# Substitutions in a minibinder against an isochorismatase-like protein

The target is an isochorismatase-like domain-containing protein from Actinomycetes, possibly a single domain of it.

Target sequence: MTADVLVVIDAQQVFADPESPWGSPMFAEAWPHIEKRVRSYGARVVVTRFVAPAMPEGAWVPYYKEWPFALEPSDSQLYQLVPGLEGRQAVDETTFGKWGAKLRAAIADARSVELVGVATDCCVISTALPMADAGIAVTVPAEACAGSTPDNHAKALDVMALYGPLITVER

Starting minibinder, 78 residues: SITEEDETIIFPVANYLIKEAKHMTDEEVEESSREVLEYFLREFGDEDVPDDIEFLYEVYEVMLALALEVAEEERRQQ

The two are predicted to dock like this:
Amino acid sequence: MTADVLVVIDAQQVFADPESPWGSPMFAEAWPHIEKRVRSYGARVVVTRFVAPAMPEGAWVPYYKEWPFALEPSDSQLYQLVPGLEGRQAVDETTFGKWGAKLRAAIADARSVELVGVATDCCVISTALPMADAGIAVTVPAEACAGSTPDNHAKALDVMALYGPLITVER
Amino acid sequence: SITEEDETIIFPVANYLIKEAKHMTDEEVEESSREVLEYFLREFGDEDVPDDIEFLYEVYEVMLALALEVAEEERRQQ
Repeated sequence: MTADVLVVIDAQQVFADPESPWGSPMFAEAWPHIEKRVRSYGARVVVTRFVAPAMPEGAWVPYYKEWPFALEPSDSQLYQLVPGLEGRQAVDETTFGKWGAKLRAAIADARSVELVGVATDCCVISTALPMADAGIAVTVPAEACAGSTPDNHAKALDVMALYGPLITVER
Repeated sequence: SITEEDETIIFPVANYLIKEAKHMTDEEVEESSREVLEYFLREFGDEDVPDDIEFLYEVYEVMLALALEVAEEERRQQ
């Protein structure tokens, strides 16, 4: 049984490209499983993007001093959605977590979400936790998520699983 | 003093505004440039180091001039 909406977290060139400083070593393996779900859900898909802020503030200043290559406008090739998501409008955020007014509006009256994407241990988990706190039933299929490393991926799934029955992790 | 690491933020922020200026009116460019200057002074300014303050104003002035030129050139090409 599928959820009301599929949410695809940050399936972008900068995270998919193995040559990228932010590339996930797990993206290539996860992508076929993400793409299959995108086809299955059809129009009931919401995609998100991580984009750099124009002016990093607070703790983001030292973050972007470490990653200056990423201080690019949102229309940079760096932030483009991967092939297979062409034509879809994205919810853009400058934060790791995507739960907020825009994503809430994008899922409308959905009571359940299937959550996939990259990185399991960063943008996926930081979106899943507050979404679950808002009372949405969240399903996280491990095969359709890509971690920063296999170990971090497994740790993030274990942490999300502690939120059952709000979050269901499928392994 | 403003460091090379500071410049890895300062210059891309200025360049971002210059690139975005092609979508702006002159009034929007001027307003956005003032916001960037306020940001520079807040994040990188030190009242005890006047040369840092002067540097940030110089970046701002060059950024503003270039952004206005970009906005005008875009209007001529459309």

The site on the target combines a loop stretch from Ala52 to Glu57, the helical residues Val61, Tyr64, Lys65 and Pro68, and a second loop stretch from Leu71 to Asp75. Binder helix 1 runs from the target's Lys65 past Leu71 to Pro73, while binder helix 2 faces Met55, Pro56, Glu57 and Val61.

All structures and binding outcomes here are computed, not measured. Each round is compared with the baseline, the best design so far, which at first is the starting sequence.

## Helix 2 and the target's loops

Round 1, E35L: predicted binding deteriorates versus the baseline. Binder Glu35, on helix 2, only grazes target Met55, and leucine does no more. Elsewhere, binder Val36 loses its packing against Met55, while binder Thr8 gains contact with target Pro68. The loss at Met55 may outweigh that gain, and Glu35 stays.

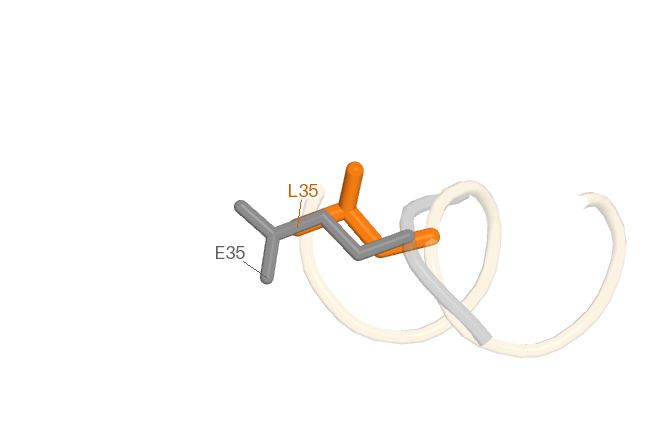
E35L, with the old side chain in gray and the new one in orange; target residues, blue in the close-ups, are here too distant to be drawn. In every panel, a dashed line is a polar contact in that particular model; the text counts only contacts that most of the models share.

In round 2, Y39V is predicted to bind far worse than the baseline. Binder Tyr39, on helix 2, lies against target Met55, Pro56 and Glu57 and hydrogen-bonds to the Pro56 backbone. With valine, the binder cannot be placed reliably on the target. A short, branched side chain probably cannot span this loop, and it has no group to make the hydrogen bond.

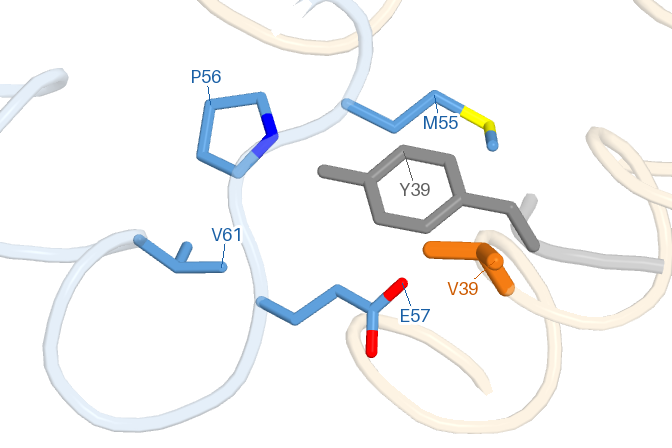
Y39V, with target Met55, Pro56, Glu57 and Val61.

Round 3 combines Y16E and Y39T, and the variant's affinity is estimated to be far lower than the baseline's. Binder Tyr16, on helix 1, normally rests on target Ala54, Glu72 and Pro73, so each interface helix gives up an aromatic ring. No dependable bound arrangement emerges. Lost packing is a likely cause, though the two substitutions' shares cannot be separated. Both tyrosines stay.

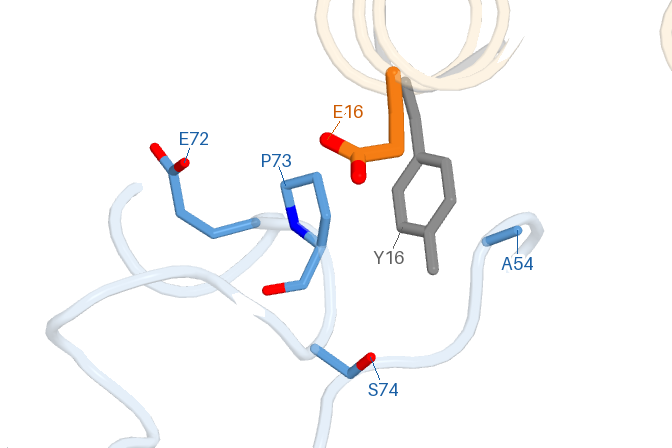
Y16E, laid onto the earlier design's pose, with target Ala54, Glu72, Pro73 and Ser74.

Round 4, K19E with E43D: modelled binding weakens relative to the baseline. Binder Lys19, on helix 1, forms a salt bridge with target Glu72 and leans on Pro73. Glu19 loses the bridge and only skims the proline. On helix 2, binder residue 43 stays marginal to target Glu57 and Val61 as either acid. The charge reversal is the more plausible cause, but it is not tested alone, and neither change is kept.

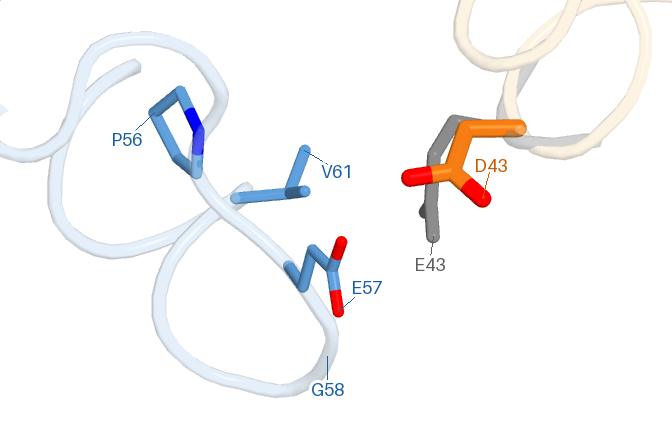
E43D, with target Pro56, Glu57, Gly58 and Val61.

Against the baseline, Y39L in round 5 is expected to bind far worse. Leucine is larger than valine, yet again the complex has no trustworthy geometry. Hydrophobicity alone seems insufficient to replace the tyrosine's reach across target Met55 and its hydrogen bond to the Pro56 backbone.

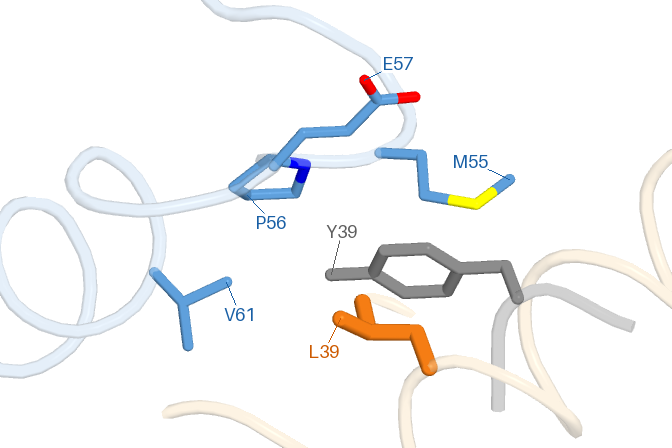
Y39L, with target Met55, Pro56, Glu57 and Val61.

In round 6, the E35D variant's affinity is estimated to be close to the baseline's. Aspartate keeps the charge and the glancing approach to target Met55. Binder Thr8 picks up target Pro68, as in round 1, but this time binder Val36 keeps its packing, which may explain the different outcomes. The starting design remains the baseline.

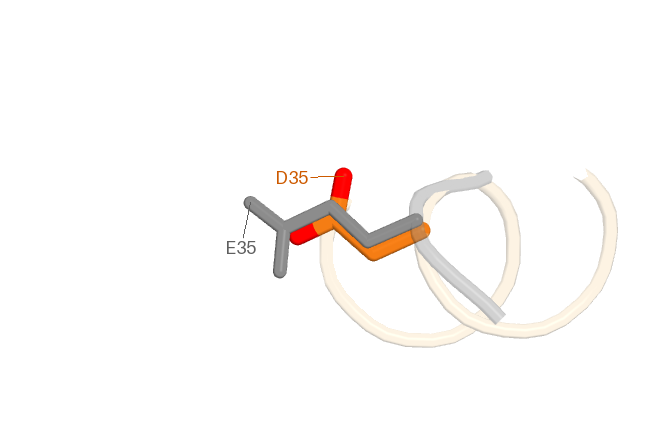
E35D, with no target residue near enough to be drawn.

## Helix 1 around target Tyr64 and Leu71

Round 7, I9Y: predicted binding improves over the baseline. Binder Ile9 sits against target Tyr64 and Lys65. Tyrosine keeps these partners and extends to Pro56, Val61 and Leu71, suggesting that the ring fills a largely nonpolar space between the target's helical segment and its loops. Binder Tyr16 also gains packing with target Ala52 and Pro53 and a hydrogen bond to the Ala52 backbone, although binder Val13 loses target Met55. I9Y is carried forward.

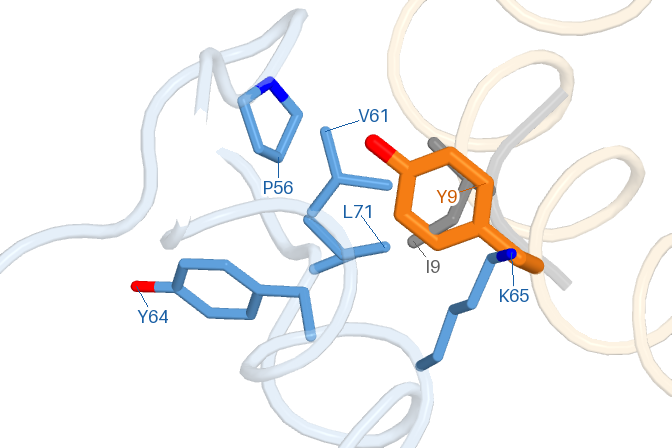
I9Y, with target Pro56, Val61, Tyr64, Lys65 and Leu71.

Versus this new baseline, P12A in round 8 is computed to bind better. Proline and alanine both contact target Leu71. Proline lacks the backbone amide hydrogen that a helix uses, so alanine may let helix 1 sit more regularly. Nearby, binder Glu5 gains packing with target Lys65 and binder Thr8 with target Pro68, while binder Phe44 loses Lys65. P12A joins the baseline.

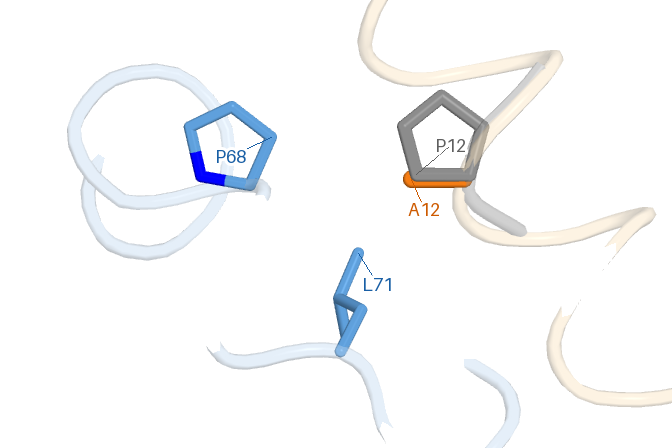
P12A, with target Pro68 and Leu71.

## Positions facing target Met55, Glu57 and Lys65

In round 9, the E35K variant's estimated affinity is similar to the baseline's. Lysine, like glutamate, hardly reaches target Met55. Charge appears to matter little at this peripheral position, where the charged residues tried are equivalent and only leucine fares worse. The substitution is not kept.

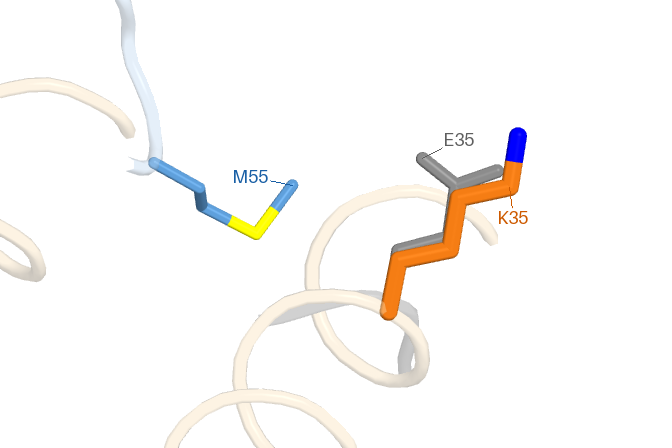
E35K, with target Met55.

Round 10, D6I: computed binding declines from the baseline. Binder Asp6, early in helix 1, makes a salt bridge with target Lys65. Isoleucine cannot pair with that charge and scarcely meets the lysine, so the bridge is apparently lost with no packing in return. Asp6 stays.

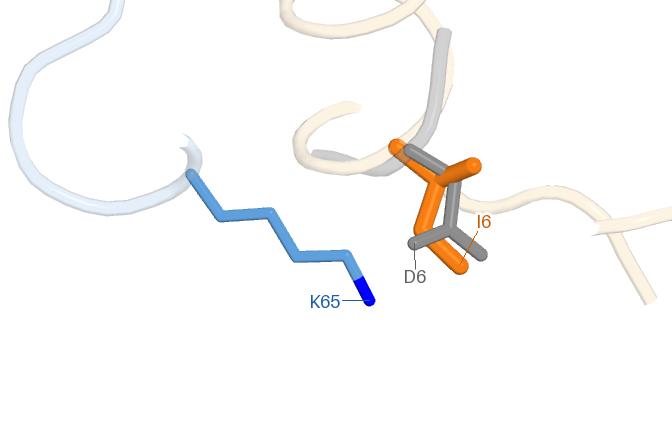
D6I, with target Lys65.

Compared with the baseline, Y39R in round 11 is predicted to bind worse. Arginine preserves the contact with target Met55 and the hydrogen bond to the Pro56 backbone, and adds packing and a salt bridge with Glu57. However, it no longer packs against Pro56, and binder His23 loses a hydrogen bond to target Asp75. A long hydrogen-bond donor seems to replace tyrosine only in part, perhaps because a ring suits the proline better. Tyr39 is retained.

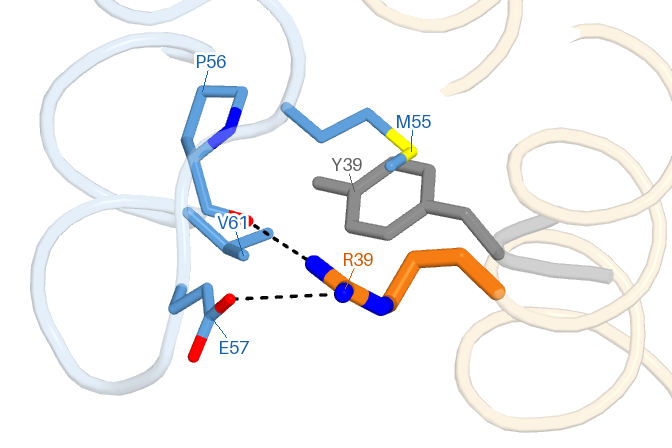
Y39R, with target Met55, Pro56, Glu57 and Val61.

## Both helices, from target Pro73 to Val61

Round 12 pairs E20A with E43L, and the variant's affinity is estimated to be higher than the baseline's. Binder Ala20 keeps the contact with target Pro73 while removing an acid that lay near target Asp75 in the starting design. Binder Leu43 settles against target Val61, which glutamate only brushed, and binder Phe44 regains target Lys65. Reduced repulsion and better nonpolar packing could both contribute, but neither is isolated. Both substitutions enter the baseline.

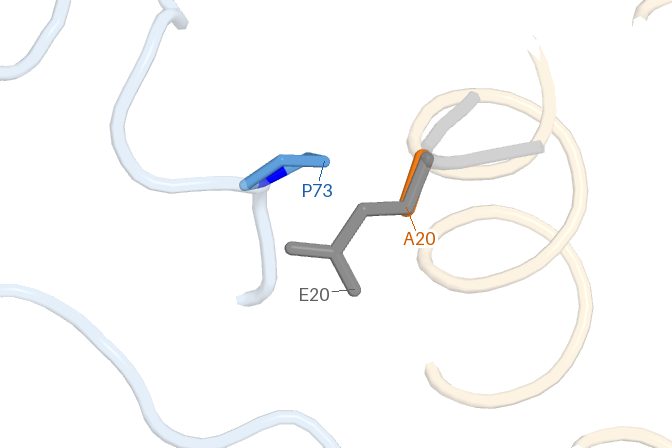
E20A, with target Pro73.

Round 13, Y16A with Y39W: predicted binding falls far below the baseline. Binder Ala16 gives up the hydrogen bond to target Ala52 and the packing along Ala52 to Ala54, and retains only faint contact with Leu71 to Pro73. Binder Trp39 keeps the tyrosine's packing and backbone hydrogen bond. Elsewhere, binder Tyr9 loses target Pro56, and binder Arg42 loses its salt bridge with target Glu57. The contacts point toward position 16, but the bulkier tryptophan may also disturb its neighbors. Neither change is kept.

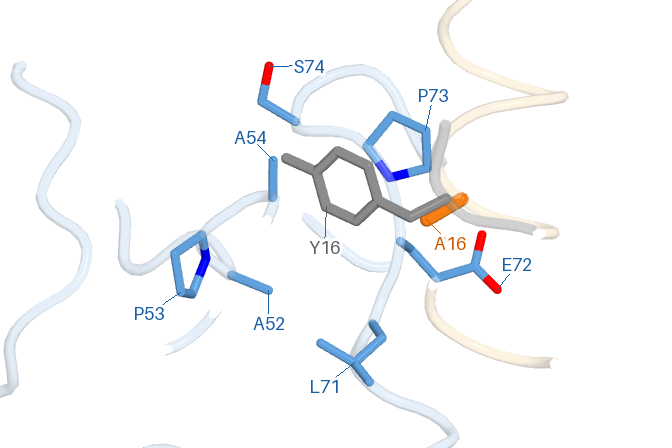
Y16A, with target Ala52, Pro53, Ala54, Leu71, Glu72, Pro73 and Ser74.

## Helix 3 and the length of helix 1

In round 14, E74A is expected to bind about as well as the baseline. Binder position 74 lies on helix 3 and makes no lasting contact with the target as either residue, which fits the neutral result. The baseline is unchanged.

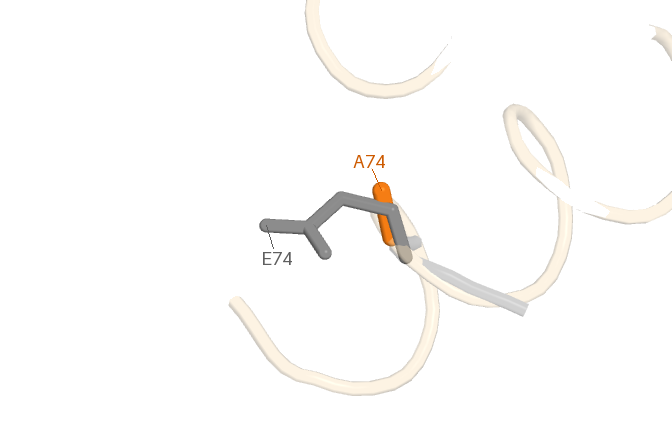
E74A, with no target residue close enough to appear.

Round 15 combines E5D and A12S, for an estimated affinity near the baseline's. The shorter binder Asp5 largely withdraws from target Lys65, and binder Phe44 also loses that lysine, while binder Ser12 still meets target Leu71. The lost packing may be of minor value, or the substitutions may offset each other. Neither is adopted.

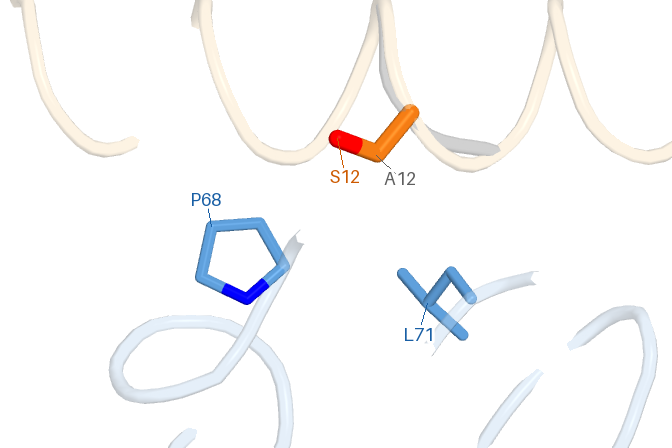
A12S, with target Pro68 and Leu71.

Round 16, H23N: modelled binding holds steady versus the baseline. Binder His23, on helix 1, hydrogen-bonds to target Asp75, whereas asparagine only just reaches it. A polar bond at the interface edge may be worth little because water competes for both partners. His23 stays.

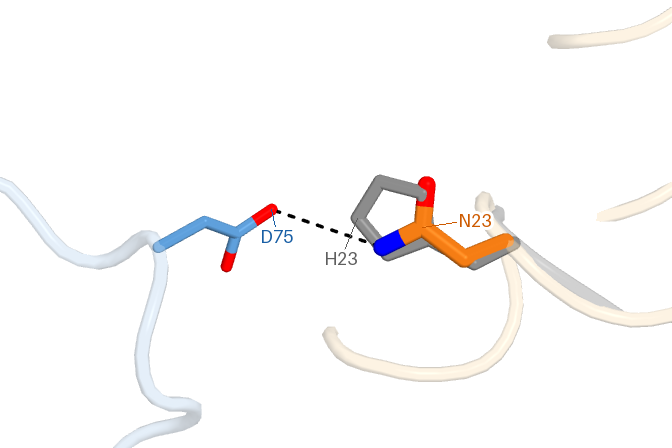
H23N, with target Asp75.

## The whole interface

The best design is the round 12 variant, carrying I9Y, P12A, E20A and E43L. It is predicted to bind far better than the start, and its interface is modelled with confidence.

Final sequence: SITEEDETYIFAVANYLIKAAKHMTDEEVEESSREVLEYFLRLFGDEDVPDDIEFLYEVYEVMLALALEVAEEERRQQ

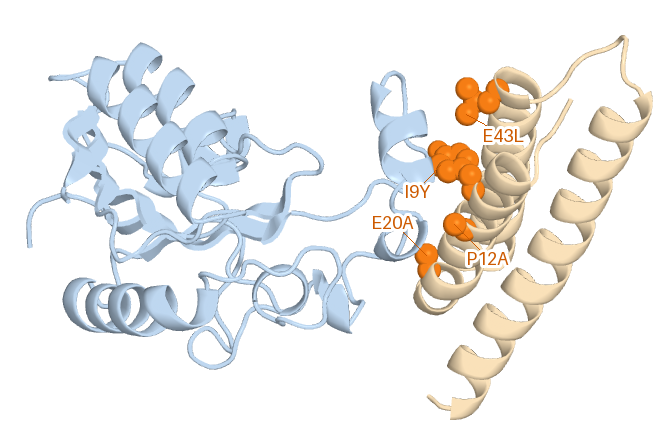
The whole final complex, with the target in pale blue, the binder in pale orange and the side chains that differ from the start as orange spheres.

The predictions favor an interface built on binder tyrosines. Tyr9 spans the target surface from Pro56 through Val61, Tyr64 and Lys65 to Leu71. Tyr16 covers both target loops and bonds to the Ala52 backbone, though it is only ever replaced together with Tyr39. Tyr39 lies on target Met55 and Pro56 and bonds to the Pro56 backbone.

Around these rings, the predictions favor a small residue such as alanine over proline at binder position 12, and Ala20 together with Leu43 over glutamates facing target Pro73 and Val61. They also favor complementary charges: binder Asp6 against target Lys65 and, less certainly, binder Lys19 against target Glu72. Binder positions 5, 23 and 74 tolerate the changes tried, and position 35 accepts either charge. For predicted binding, the things to avoid are aliphatic residues or arginine at 39, isoleucine at 6, leucine at 35, and probably an acid at 19 or loss of the ring at 16.